Researcher: The target is tRNA 5-carboxymethoxyuridine methyltransferase from Ignatzschineriaceae.

Target sequence: MADTIEPVKTSDIHQENLSLSESQGKRFNQLSPRFTRNIYDTFKGRLRLAILERDFTTLGFHQSSLNILDIGAGQGQFALQLASQGHQLTLLEPSKEMLELAESRFLEAQLSATFLHTSVEKLPTLALPQYDLITCHAMIEWLEDPYQLFQLIKSHIKPEGILSLLFYNREGLIYHNLIRGNFRYIARGNFAGEQGGLTPISPIDYHELEQYLNDHKIQILKKSGIRTYYDFMQPEARKRISEEDHLKMELLYSENPDYLPHARYHHWLLQF

Starting minibinder: EIRLGGMTRVEAFAFMRFLVAQFDEDEDIAFEMLDAEANPDDTSEDARRARREFRKMKRRYEREIRRLRGR

All structures and changes in binding here are predictions, not measurements.

In the first step, what do the binder mutations A12S, E27D and R60L do?

Modeller: The variant scores about level with the start, which remains the working design. The shorter D27 keeps a salt bridge to target R227 but loses E27's contacts with target Y168 and Y265. Position 12 still only grazes the target, and L60 removes a positive charge near target R34. The pose shifts, and losses and gains may cancel.

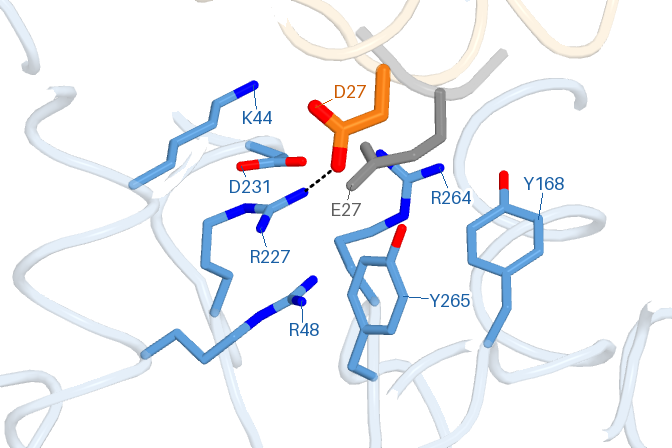
E27D, with the old side chain gray, the new one orange, and target residues including Y168, R227 and Y265 blue. These views use one predicted model apiece and draw its polar contacts as dashes; the description keeps to bonds found in a majority of the models.

Researcher: What about D28K alone?

Modeller: It scores above the start and becomes the working design. In helix 2, D28 hydrogen-bonds to target Y168 and H176 and pairs with target R264. Lysine instead lies against target H176 and N177, near the like charge of R180. The binder shifts and its E27 gains a salt bridge to target K44, so the benefit may be indirect.

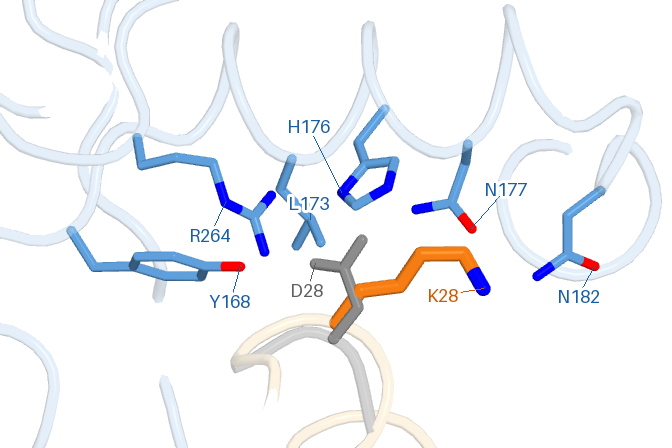
D28K beside target Y168, H176, N177 and R264.

Researcher: How do A12G, F18Y and F31L fare together?

Modeller: They score below the working design and are dropped. Y18 touches target F35 in place of Q75 and M98, while L31 keeps the phenylalanine's partners, target Y168, L173 and I201. Leucine may fill that space less fully, and glycine may loosen helix 1, but the effects cannot be separated.

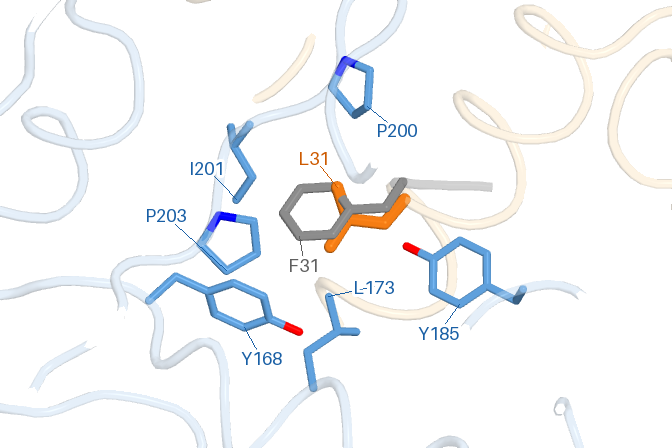
F31L among target Y168, L173, Y185 and I201.

Researcher: Next are M16T, R67G and L68W.

Modeller: That set scores far below the working design. T16 still meets target W142. In helix 3, positions 67 and 68 lose their hydrogen bonds to target R34 and bond to target R27 instead. The tryptophan lies against target F28, L31 and E100, whereas leucine sits on F35 and L101. A bulky ring next to a flexible glycine may displace this end of the helix.

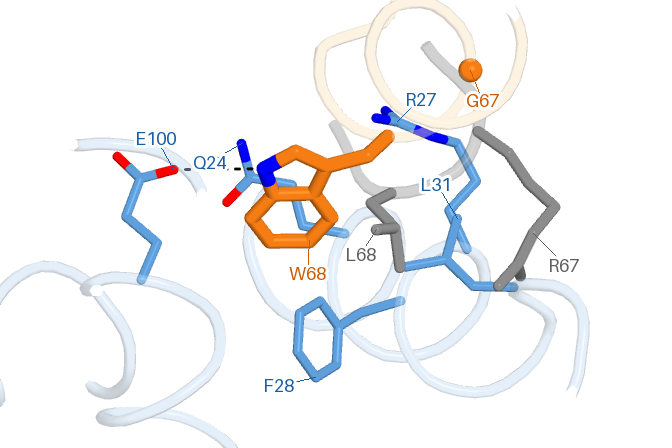
L68W and R67G near target R27, F28, L31 and E100, with the old binder laid onto the new pose.

Researcher: And A21E, in helix 1?

Modeller: That scores above the working design and is kept alongside K28. Alanine rests on target I39, whereas glutamate reaches target R48 to form a salt bridge. Pairing with that positive charge plausibly explains the gain, though helix 2 also picks up contacts with target L173 and T199.

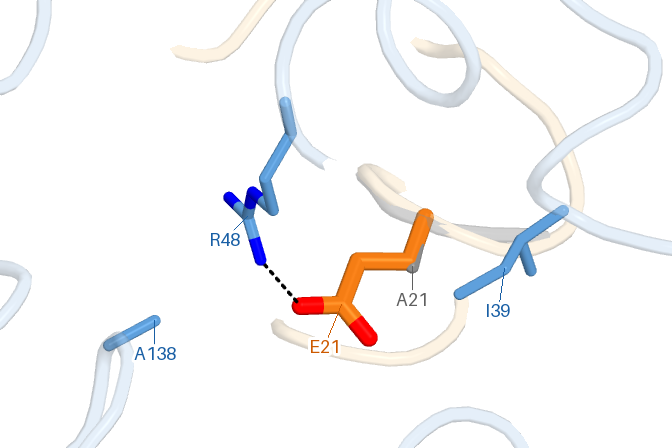
A21E with target I39, R48 and A138.

Researcher: What happens with L4F, D26Y and R69M?

Modeller: The result scores far below the working design. F4 adds a contact with target I201, but Y26 gives up the loop's salt bridge to target R264 and finds no lasting partner. M69 trades salt bridges with target E97 and E100 for packing against E100 and L101. The lost charge pairs are a likely cost, although no single mutation can be blamed.

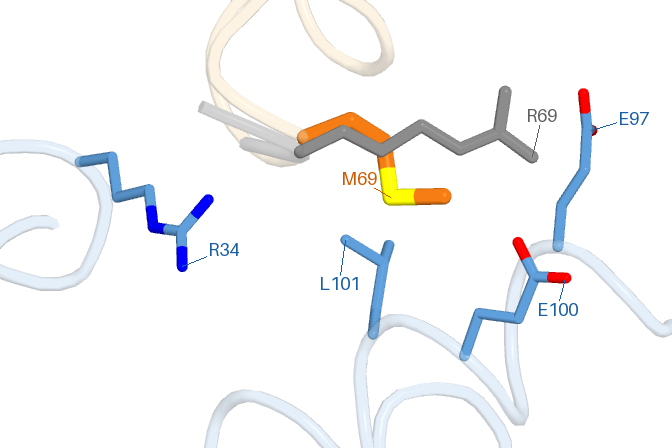
R69M beside target R34, E97, E100 and L101.

Researcher: What of V10Y, F31I and N39H?

Modeller: They score below the working design. Y10 keeps target P94 and adds a hydrogen bond to target E121, I31 exchanges target L173 for Y185, and H39 settles against target R188. These contacts do not readily explain the drop, though elsewhere binder E27 loses a salt bridge to target R264.

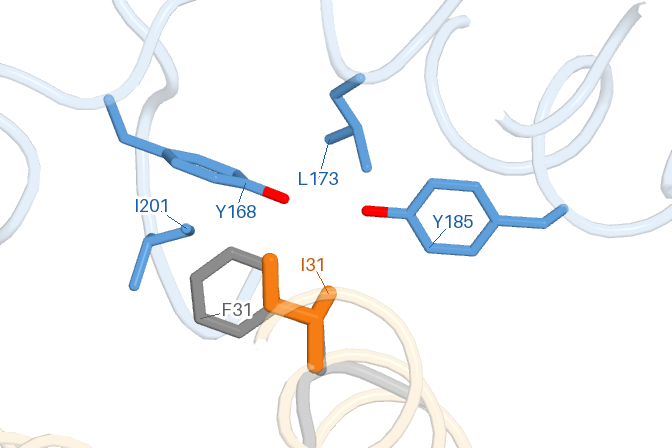
F31I among target Y168, L173, Y185 and I201.

Researcher: The next step is L34A on its own.

Modeller: It scores far below the working design. From helix 2, leucine presses against target W142, T199 and P200, and alanine holds none of them. Binder D35 also loses its hydrogen bond to target T199. This largely nonpolar patch seems to need more than a methyl group to cover it.

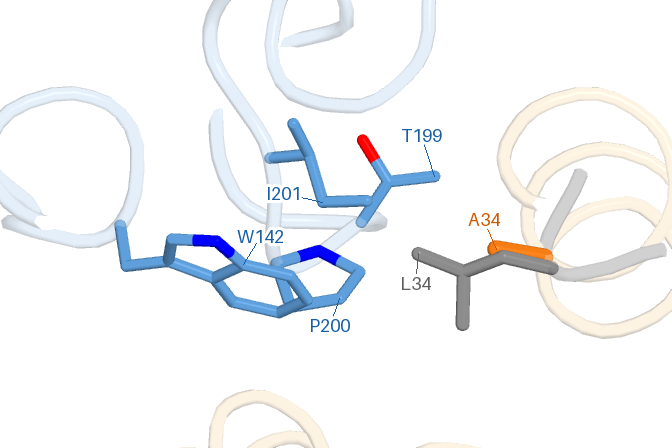
L34A with target W142, T199, P200 and I201.

Researcher: How does F18L compare?

Modeller: Leucine scores below phenylalanine, so F18 stays. L18 still touches target M98 and adds target F35, so its own contacts offer no clear reason. The aromatic ring may help seat the whole binder, since without it the hydrogen bonds from binder D35 to target T199 and from binder R67 to target R34 disappear.

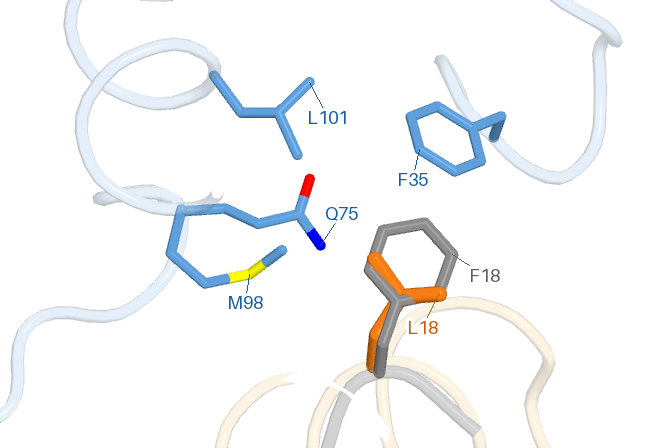
F18L near target F35, Q75, M98 and L101.

Researcher: What about K28D, which restores the starting residue?

Modeller: The two score about the same, and the working design keeps lysine. Aspartate regains the hydrogen bonds to target Y168 and H176 and the salt bridge to R264, while giving up contact with target L173, N177 and R180. Lysine's earlier advantage does not show with binder E21 present, which suggests that it depends on the rest of the interface.

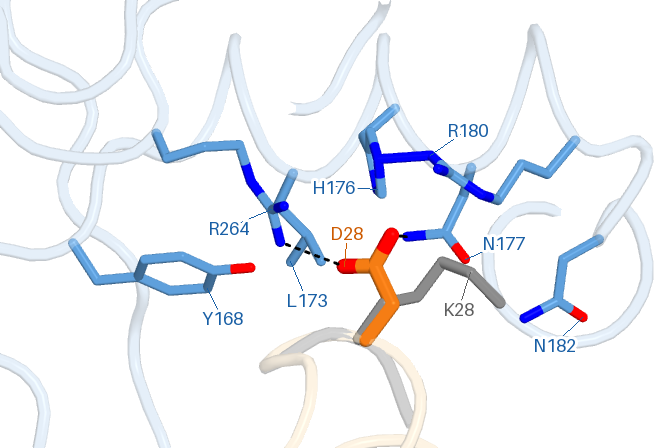
K28D beside target Y168, H176, R180 and R264.

Researcher: And K28D together with M16F and R69L?

Modeller: This combination scores above the working design, and all three mutations are carried forward. F16 keeps methionine's contact with target W142 and also reaches I201. L69 lies against target E100 and L101 in place of arginine's salt bridges, and D28 again pairs with target R264. Since K28D alone makes little difference, the gain probably involves the new hydrophobic packing at 16, 69 or both.

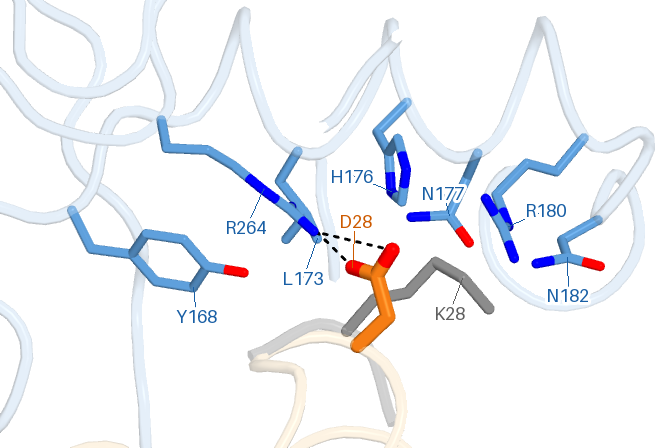
K28D with target L173, H176, N177 and R264.

Researcher: From there, what do D26Y, D28Q and D42W do?

Modeller: They score far below the new working design. Positions 26 and 28 both lose their salt bridges to target R264, although Q28 keeps a hydrogen bond to target H176. Loop position 42 loses its pairing with target R184 and R188, and neither new aromatic ring makes a stable contact. Taking three acids away from these arginines is the likely problem.

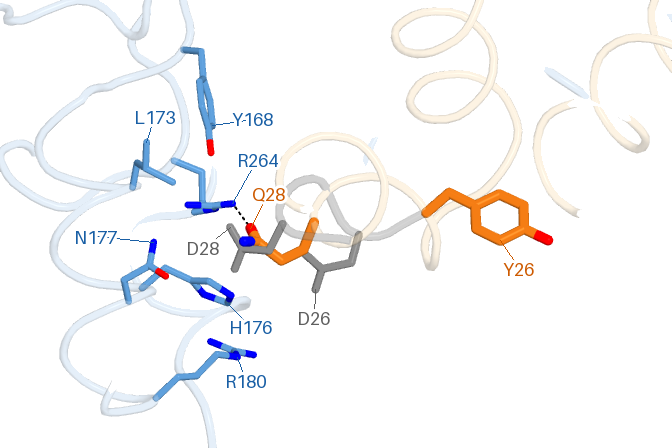
D28Q and D26Y near target Y168, H176, R180 and R264.

Researcher: Then come F13Y, D26N and N39E.

Modeller: This variant also scores far below the working design. Y13 adds hydrogen bonds to target E93 and the G72 backbone, and E39 pairs with target R184. However, neutral N26 loses target R264, the binder moves, and its R9 no longer bonds to the backbone of target W142 and P200. The new polar contacts apparently fail to make up for the old ones.

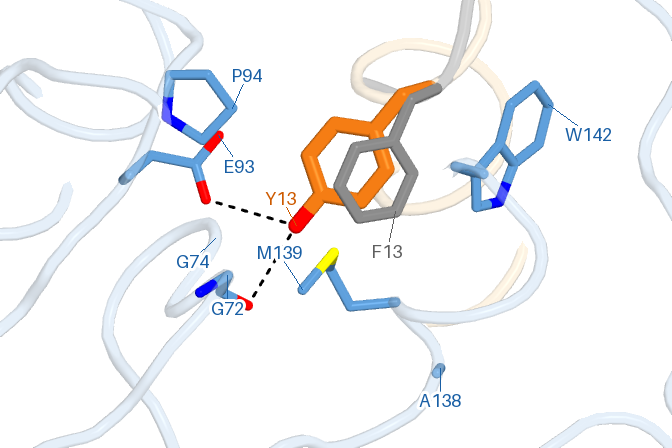
F13Y among target G72, E93, P94, M139 and W142.

Researcher: What does R67Y do by itself?

Modeller: Tyrosine scores far below arginine here. R67 hydrogen-bonds to the backbone of target R34, whereas Y67 rests against target R27, F35 and L101. That bond may help position helix 3 in a way that extra packing cannot replace.

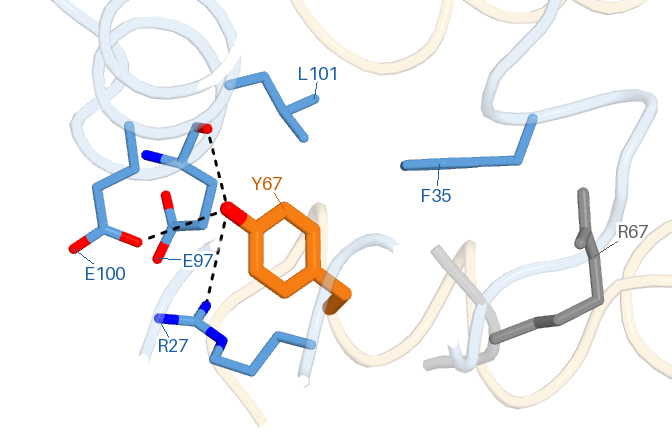
R67Y near target R27, F35 and L101, with the old binder laid onto the new pose.

Researcher: And E21D, E27H and L69P?

Modeller: Together they score far below the working design. The shorter D21 pairs with target R37 instead of R48. H27 stays against target Y168 and Y265 but loses the salt bridges to K44 and R227. P69 hardly reaches the target, and proline may distort the end of helix 3. The pose changes, and any of the three could contribute.

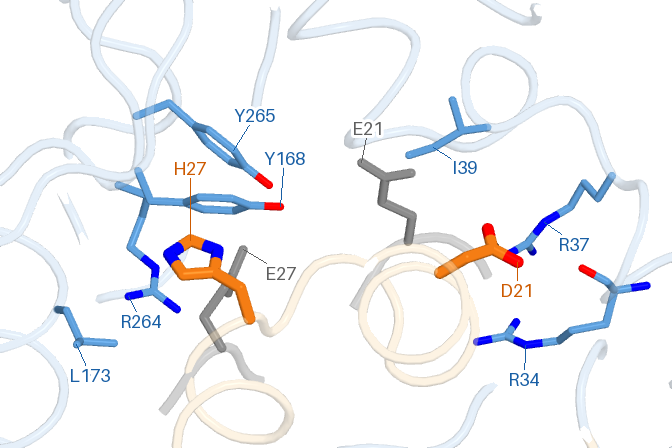
E27H and E21D with target R34, R37, Y168, R264 and Y265.

Researcher: Which design is best overall?

Modeller: The one carrying M16F, A21E and R69L, with position 28 back at aspartate. It scores far above the start, and its interface is predicted with confidence.

Final sequence: EIRLGGMTRVEAFAFFRFLVEQFDEDEDIAFEMLDAEANPDDTSEDARRARREFRKMKRRYEREIRRLLGR

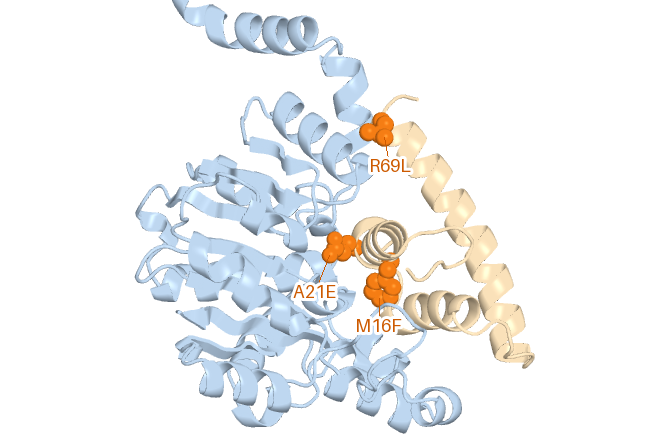
The final complex, with the target pale blue, the binder pale orange and the side chains that differ from the start as orange spheres.

Researcher: What does this target want from a binder?

Modeller: The predictions favor acidic side chains facing its basic residues: binder E21 at target R48, E27 at target K44 and R227, D26 at target R264, and D42 at target R184 and R188. Only E21 is isolated by a single mutation, but every variant that replaces D26 scores far below its working design. Position 28 accepts either aspartate or lysine.

They also favor substantial hydrophobic side chains, with leucine at binder 34 against target W142 and phenylalanine at 18 against target M98. Binder F16, on target W142 and I201, and L69, on target L101, are supported only jointly. Binder 67 does better as an arginine bonded to the target R34 backbone than as a tyrosine.

The predictions argue against trimming L34 to alanine, removing the loop acids, or placing large rings at 67 and possibly 68. More tentatively, they disfavor replacing F31 with an aliphatic residue or putting glycine or proline in the helices.